# Design review: a helical minibinder for a MarR-type protein

The target was an HTH marR-type domain-containing protein from Nitrospirota, possibly just one domain of it, and the binder was a 70-residue minibinder. All structures and binding outcomes here were computed, and none was measured.

Target sequence: MRRVARNGDENRILLVLLLRLVGDFRKILEPLRVTPSQAGVLLYLSHHPDARVTDTATALGVSLATLSRTVTALMHKRWVAKRRAVKDDRVVVLSLTRRGNTLARQIEQRGRPVSATLGERGRRALGMIPKGRRA

Starting design: DDEEEKSSVKIAVKLLIKAFKIMKKLKKKKKKKALEIAQDIKFFLMFFLMQNKKGKKELKKVLKKKKKKQ

Co-folded model of the target and the binder:
């Protein structure tokens, strides 16, 4: 087994790990018919009720156009609602419906086991595990 | 418990930064399929970080740095 030595090799190892974790995450989301991007929006709104559309895009690191498309799909499924802010009706805010909140909890619960392995696998992939520990 | 959470957040932040580097490379090479997968990786890591207060703070820092390096 070749040791992790070069930046190119480290990046490749990282990519393989992340592809595996995303695959596991997708398998958890598949029965719920939710994409990873949709899950990201649902989770964000579950912790930030009545979030501004612009703040949501910034927090998720996506363009307004990309967020708009995702939000439209979520509204069609009746998981997300869009409305004007009470203080300033020029400001558009997003919130979860009752169905959306239930789904966000399910996603969080099902995703926790995949998230729980991230620290251990990540430390191994980045060479941060103490020498006395081996897989 | 609290120590394990801090360690996991640090790992997730490092992975997220590396994922952004990989995504930049994939965009330059016009690898559309790989880029879509990398975007899902980004959302997974963001999902993980948004599950706790320390993760949320670190995520905001990472996103701010990405904007400046444009």
């Amino acid at each position: 087994m070749r040791r992790v030595a070069r930046n190119g090799d480290e990046n490749r190892i990282l990519l393989v790990l992340l592809l595996r974790l995303v695959g596991d995450f997708r398998k958890i989301l598949e029965p719920l018919r939710v994409t990873p991007s949709q899950a990201g929006v649902l989770l964000y709104l579950s912790h930030h009720p009545d979030a501004r559309v612009t703040d949501t895009a910034t927090a998720l690191g996506v363009s307004l156009a990309t967020l708009s498309r995702t939000v439209t799909a979520l509204m069609h499924k009746r998981w997300v609602a869009k409305r004007r802010a009470v203080k300033d009706d020029r400001v558009v805010v997003l919130s979860l419906t009752r169905r959306g909140n239930t789904l966000a909890r399910q996603i969080e619960q099902r995703g926790r086991p995949v998230s729980a392995t991230l620290g251990e696998r990540g430390r191994r992939a980045l060479g941060m595990i103490p020498k006395g520990r081996r897989a | 418990d609290d120590e394990e959470e801090k360690s996991s957040v640090k790992i997730a932040v490092k992975l997220l930064i590396k994922a952004f580097k990989i995504m930049k490379k994939l965009k330059k090479k016009k690898k559309k399929k790989a880029l879509e997968i990398a975007q899902d990786i980004k959302f997974f890591l963001m999902f993980f970080l948004m599950q706790n207060k320390k993760g949320k703070k670190e995520l905001k820092k990472v996103l701010k740095k990405k904007k400046k390096k444009q």

The starting design touched the target with three helices. On helix 1, Glu4 and Ser7 made polar contacts with target Arg123, and Leu15 rested on target Leu14 and Leu18. Helix 2 laid Phe43, Phe44, Phe47 and Phe48 across a largely nonpolar surface, while its Asp40 formed a salt bridge with target Arg26. On helix 3, Leu63 met target Ala59.

Each variant was made from, and compared with, the best design up to that point, called the working design. Edited positions always belong to the binder.

## Helix 2 and its flanking helices

Binding strength for the A19K/I41V/F43G variant was predicted to be lower than for the starting design. It could not be placed reliably on the target. Binder Ile41 had touched target Leu18, Leu19 and Val22, and Phe43 had covered target Pro36, Ser37 and Val62, whereas Ala19 had no regular partner. Glycine removes the ring and tends to destabilize helices, which may have contributed.

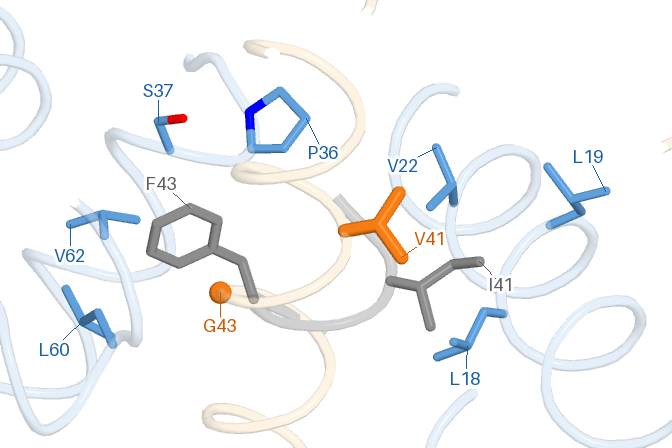
F43G and I41V near target Leu18, Val22 and Pro36, with old side chains gray, new ones orange and target residues blue, as in all close-ups. Dashes in these pictures mark polar contacts in a single prediction; the discussion ignores those that don't recur across predictions.

The K14M/K56R/L63M variant's affinity was estimated to be far higher than that of the starting design. On helix 1, Met14 reached target Leu126, where lysine had made no lasting contact. On helix 3, Arg56 settled against target His47, which lysine had only grazed, and Met63 kept the contact with target Ala59. Binder Lys42 also gained a hydrogen bond to the backbone of target Leu60. Added contact on both flanks probably helped, though no edit was isolated. This became the working design.

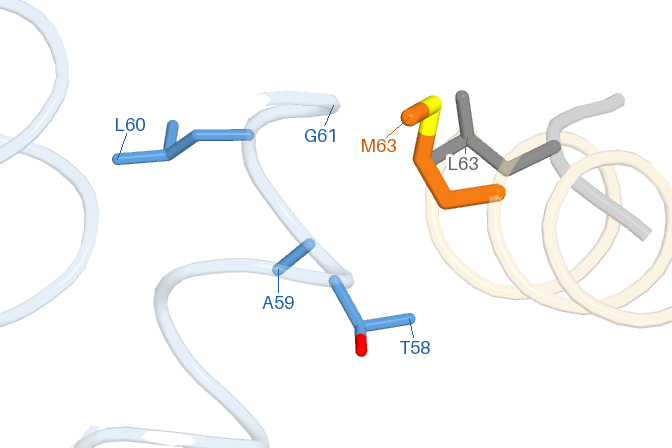
L63M beside target Thr58, Ala59, Leu60 and Gly61.

Following E4L/S8A/I41L, the modelled complex was less stable. Binder Leu4 lay against target Gly119 and Arg123, but the hydrogen bonds that Glu4 and Ser8 had made with that arginine were gone. Leu41 touched target Leu18 and Val22 just as isoleucine had, so the polar losses on helix 1 seemed the likelier cause.

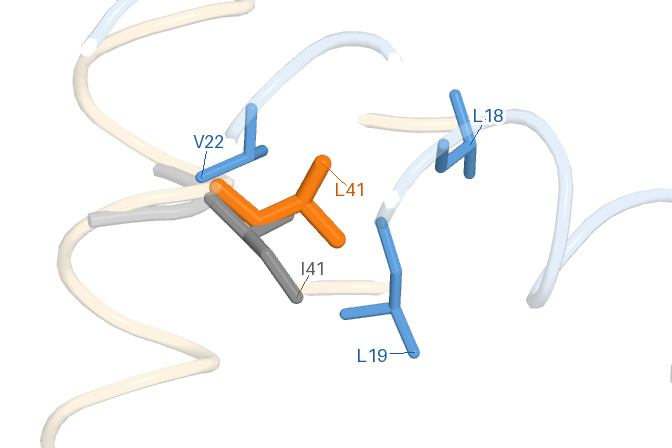
I41L with target Leu18, Leu19 and Val22.

## The aromatic face of helix 2 and its surroundings

Once E4A/F43L/F44Y was introduced, the design was expected to bind far more weakly. Binder Phe44 had sat among target Leu18, Leu21, Val22, Phe25, Val114 and Leu118, but tyrosine kept only Val22 and Phe25 and turned toward Pro36. Its hydroxyl was probably hard to bury in so oily a pocket. Binder Leu43 kept its predecessor's partners, Ala4 lost the hydrogen bond with target Arg123, and Asp40 lost its salt bridge.

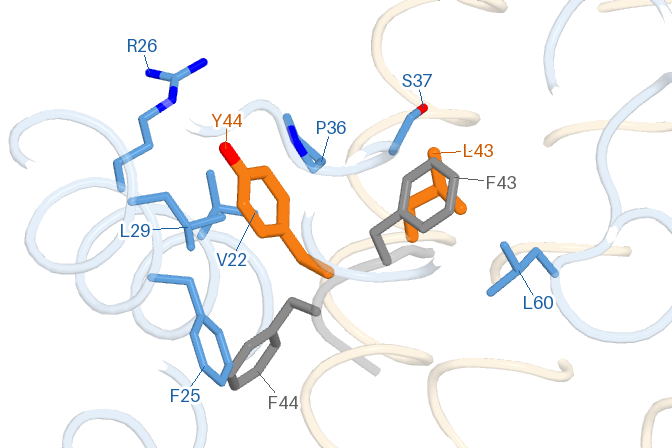
F44Y and F43L near target Val22, Phe25, Pro36 and Ser37.

Computed binding strength for S7Q/K67F seemed level with the working design. Binder Gln7 added target Met128 to the existing Arg123 contact, and position 67 exchanged target Thr58 for Gly61. These peripheral changes brought no clear net benefit and were not kept.

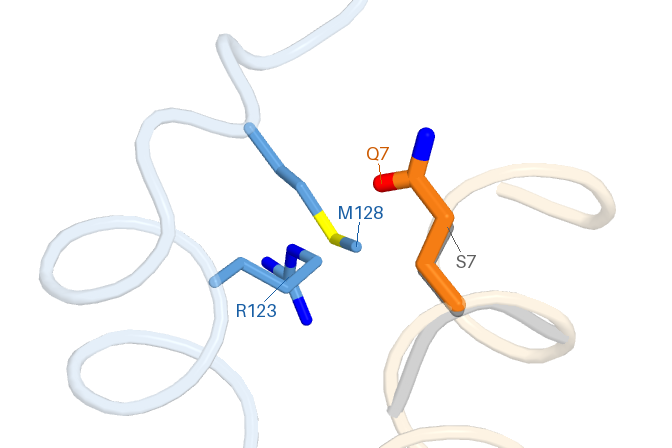
S7Q beside target Arg123 and Met128.

The F43L/F47K variant's affinity was estimated to be far below that of the working design, and its position on the target was uncertain. Binder Phe47 had nestled among target Phe25, Leu43, Ile107 and Gly111. Burying a lysine charge there would be costly, a plausible explanation, although the ring over target Pro36 was removed at the same time.

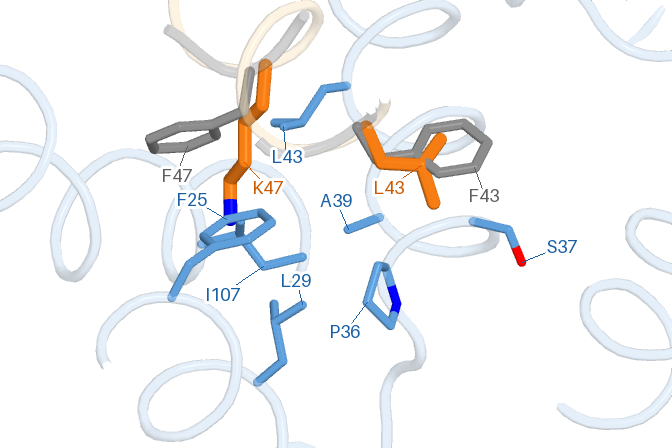
F47K and F43L, laid onto the earlier design's pose, near target Phe25, Pro36, Leu43 and Ile107.

Following D40V/F44W, the predicted complex was much less stable. Binder Val40 touched target Phe25 and Pro36 but could not form the salt bridge with Arg26. Binder Trp44 left most of the phenylalanine's pocket, meeting target Phe25, Leu43 and Gly111 and hydrogen bonding to Ser115. The binder as a whole moved, suggesting that the larger ring did not fit the original seat.

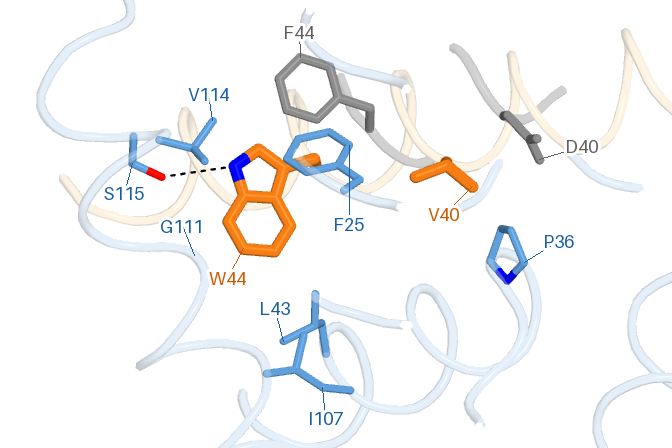
F44W and D40V with target Phe25, Pro36, Leu43 and Ser115.

Once S8Y/I11D/F47S was introduced, the design became a far weaker binder by prediction, with no dependable placement. Binder Ser8 had hydrogen bonded to target Arg123, and Ile11 had lain against target Gly122, Arg123, Leu126 and Met128. Aspartate put a charge on that partly nonpolar patch, while serine at 47 was too small to replace the ring. Either could have undermined the interface.

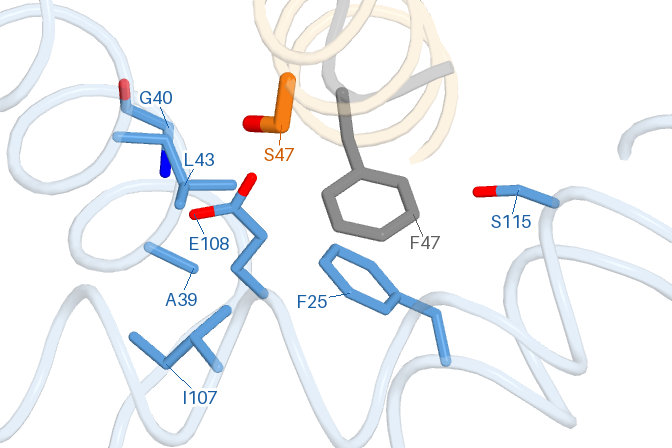
F47S among target Phe25, Leu43, Ile107 and Glu108.

Predicted binding strength for F44W/F47Y was far lower than for the working design. No convincing arrangement of the complex emerged, so the new contacts were unknown. Both original rings had touched target Phe25, and the result suggested that aromatic character alone was not enough there: size and polarity probably mattered too.

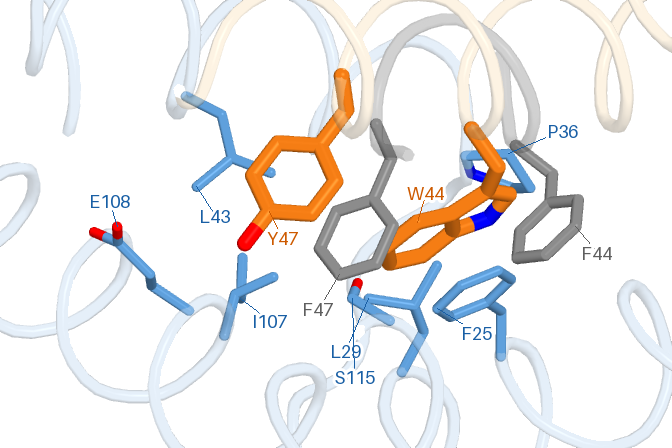
F44W and F47Y near target Phe25, Leu43 and Ser115.

## Helices 1 and 2, from target Arg123 to Pro36

The S8D/F48M variant's affinity was estimated to be higher than that of the working design. Binder Asp8 replaced a hydrogen bond to target Arg123 with a salt bridge and also touched Gly119. Binder Met48 retained target Ser115 and Leu118 while giving up Gly119. Nearby, binder Leu15 reached target Leu118 and Phe44 reached target Ser115. Charge pairing and a more flexible side chain may both have improved the fit, and both edits were carried forward.

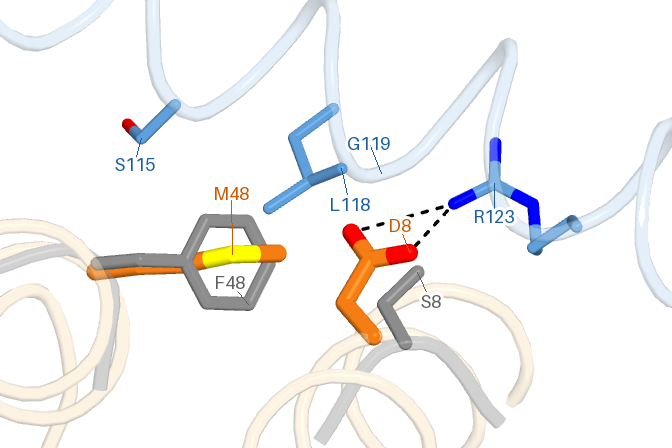
F48M and S8D with target Ser115, Leu118, Gly119 and Arg123.

Following D40Y/F43L/F47Y, the computed complex was far less stable. Binder Tyr40 spread over target Val22, Arg26, Leu29 and Pro36 but gave up the salt bridge, and Leu43 traded target Ser37 for Phe25 and Ala39. Binder Tyr47 hydrogen bonded to the backbone of target Glu108 and Arg112 while losing Ile107. The new contacts apparently did not repay the lost charge pair and altered packing.

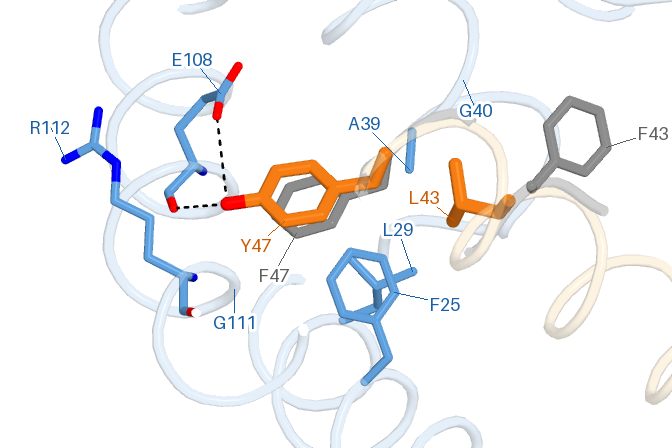
F47Y and F43L near target Phe25, Ala39, Glu108 and Arg112.

Once E4S/F43I was introduced, the design was expected to bind much more weakly. Binder Ser4 scarcely reached target Arg123, and Ile43 kept target Pro36 but lost Ser37. A branched side chain may cover this spot less well than a flat ring, although the shortening at position 4 could share the blame.

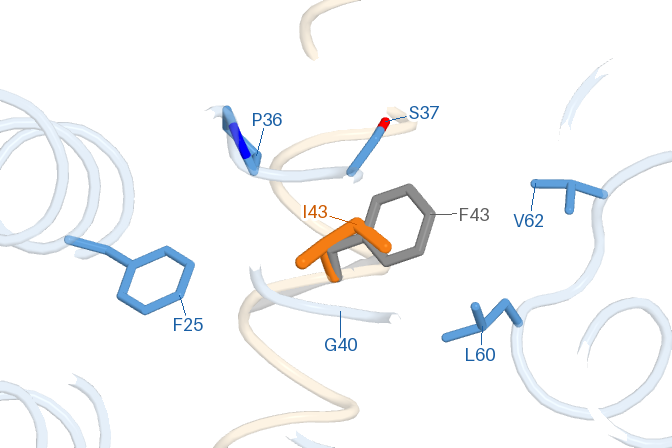
F43I beside target Phe25, Pro36 and Ser37.

Modelled binding strength for S7F/M63L was far lower than for the working design. Binder Phe7 touched target Arg123 and Leu126, while the neighbouring Ile11 lost target Arg123 and Met128, perhaps through crowding. Restoring leucine at 63 left the contact with target Ala59 in place. The contacts did not fully explain so large a drop.

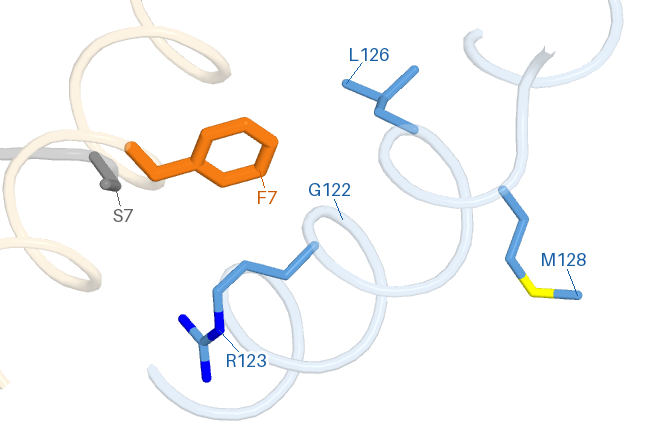
S7F near target Gly122, Arg123, Leu126 and Met128.

The I11L/A19V variant's affinity was estimated to exceed that of the working design. Binder Leu11 lay against target Leu118, Gly119 and Gly122, where isoleucine had favoured Gly122, Arg123, Leu126 and Met128. Glycines leave a helix surface open for close approach, which may have suited leucine. Binder Val19, like alanine, had no consistent target partner, so any contribution was probably indirect. This became the working design.

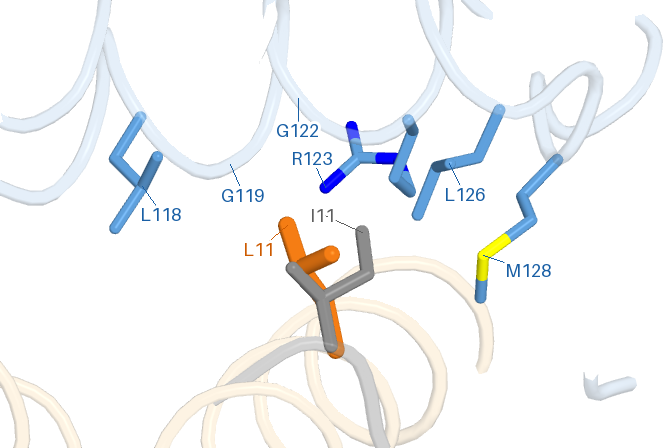
I11L with target Leu118, Gly119, Gly122 and Leu126.

## Around target Ser115 and Leu118

Following E4D/D8E/F44T, the predicted complex was much less stable. Binder Glu4 had by now been pairing with target Arg123 and Arg133, and the shorter aspartate held only Arg123. Binder Glu8 left that arginine for target Ser115, Gly119 and the backbone of Ala116. Binder Thr44 kept target Leu21, Val22 and Phe25 but lost Val114, Ser115 and Leu118. An underfilled pocket and weaker charge pairing were both plausible causes.

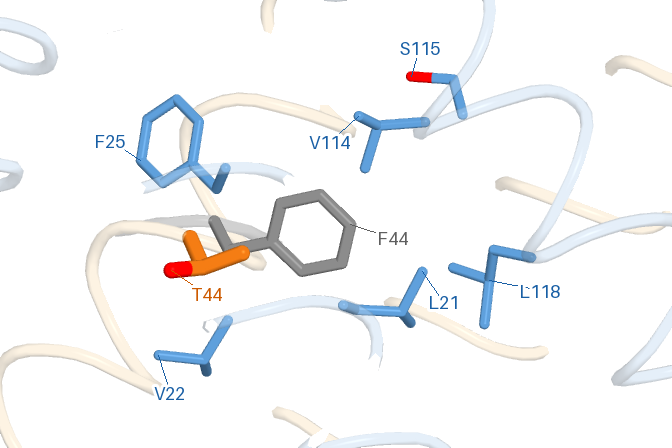
F44T among target Leu21, Val22, Phe25, Val114 and Leu118.

Once L11I/I37L/M48V was introduced, the design was predicted to bind neither more tightly nor more weakly. Binder Ile11 returned to its earlier partners, Leu37 made firmer contact with target Leu19, and Val48 kept target Ser115 and Leu118. Leucine at 11 and methionine at 48 therefore seemed replaceable, at least in this combination. The working design stayed unchanged.

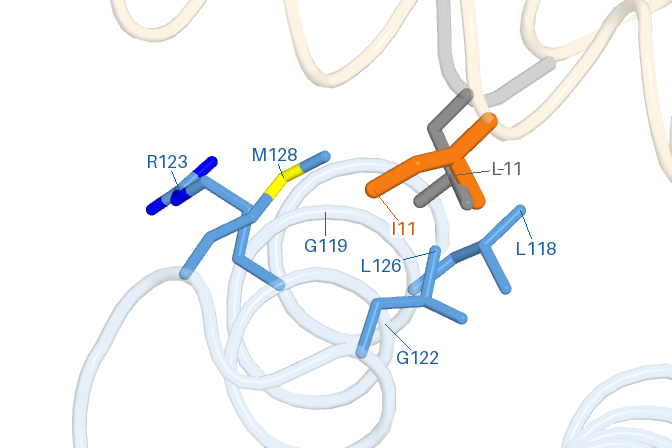
L11I near target Leu118, Gly122, Arg123 and Met128.

Computed binding strength for I37L/Q51L seemed about equal to that of the working design. Binder Leu37 again met target Leu19. At 51, leucine exchanged glutamine's hydrogen bond to target Ser115 for contact with Glu108 and Arg112, presumably along their nonpolar stems. The trade appeared even, and neither edit was retained.

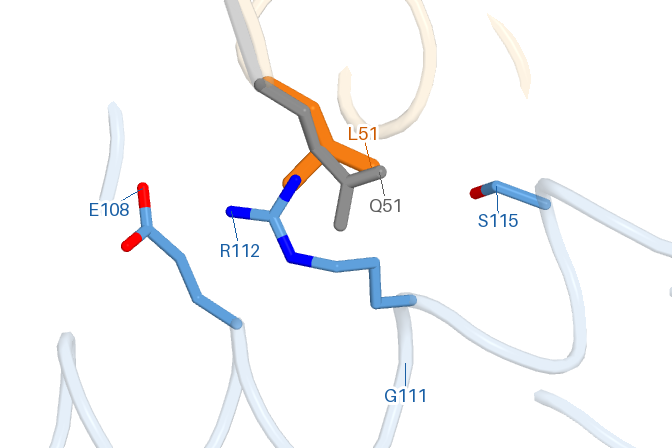
Q51L beside target Glu108, Arg112 and Ser115.

The L11F/M48F variant's affinity was estimated to be lower than that of the working design. Binder Phe11 gained target Leu14 but lost Gly119, and Phe48 had the same partners as methionine. Binder Leu15 and Phe44 both lost target Leu118, and Met14 lost target Leu126. Two rigid rings around target Leu118 may have displaced their neighbours.

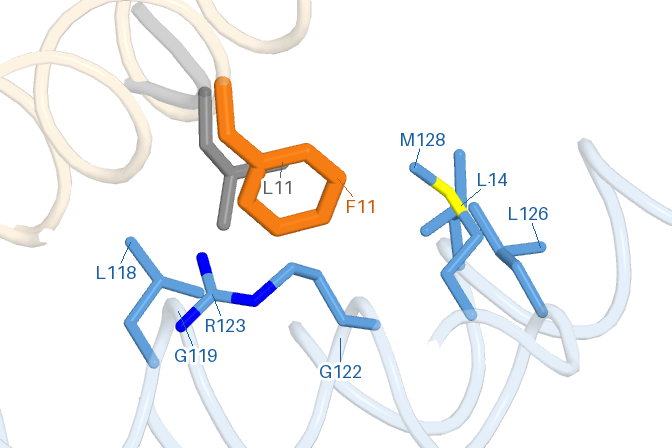
L11F with target Leu14, Leu118, Gly119 and Gly122.

Following I41A/Q51L, the modelled complex was about equally stable, and the edits were not adopted. Binder Ala41 kept target Leu18 but lost Val22, while Leu45 came into contact with target Leu18, perhaps compensating. Binder Leu51 again lay against target Glu108 and Arg112, now with a backbone hydrogen bond to the latter. Position 41 seemed not to require a large side chain.

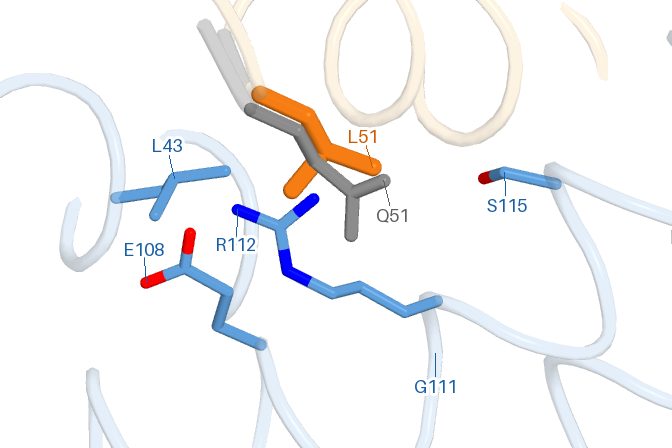
Q51L near target Glu108, Gly111, Arg112 and Ser115.

## The whole interface

The best design overall was the one reached with I11L/A19V, carrying S8D/I11L/K14M/A19V/F48M/K56R/L63M relative to the start. It was predicted to bind far better than the starting design, and its interface was modelled with confidence.

Final design: DDEEEKSDVKLAVMLLIKVFKIMKKLKKKKKKKALEIAQDIKFFLMFMLMQNKKGRKELKKVMKKKKKKQ

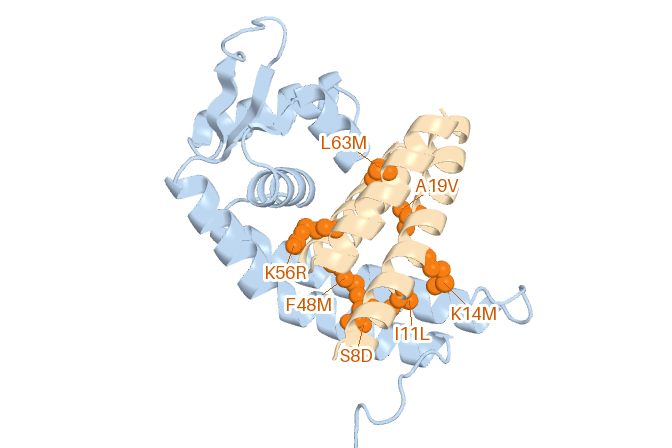
The whole final complex, with the target pale blue, the binder pale orange and side chains that differ from the start as orange spheres.

The predictions favoured three phenylalanines on binder helix 2: Phe43 over target Pro36 and Ser37, Phe44 in the pocket lined by target Leu21, Val22, Phe25, Val114 and Leu118, and Phe47 against target Phe25, Leu43 and Ile107. Every variant that replaced one had weaker predicted binding, although each carried other edits too.

Around this core, they favoured acidic residues facing the target's arginines: binder Asp40 for Arg26, Glu4 for Arg123 and Arg133, and Asp8 for Arg123. Medium-sized aliphatic side chains suited binder positions 11 and 48, near target Leu118. Binder Met14, Arg56 and Met63, meeting target Leu126, His47 and Ala59, brought the largest predicted gain as a group. Binder positions 37, 41, 51 and 67 tolerated some change without improvement.

The predictions argued against shrinking, enlarging or adding polarity to the three core rings, removing the acidic residues, and crowding helix 1 with aromatics at 7, 8 or 11. New contacts elsewhere did not make up for disturbing that core.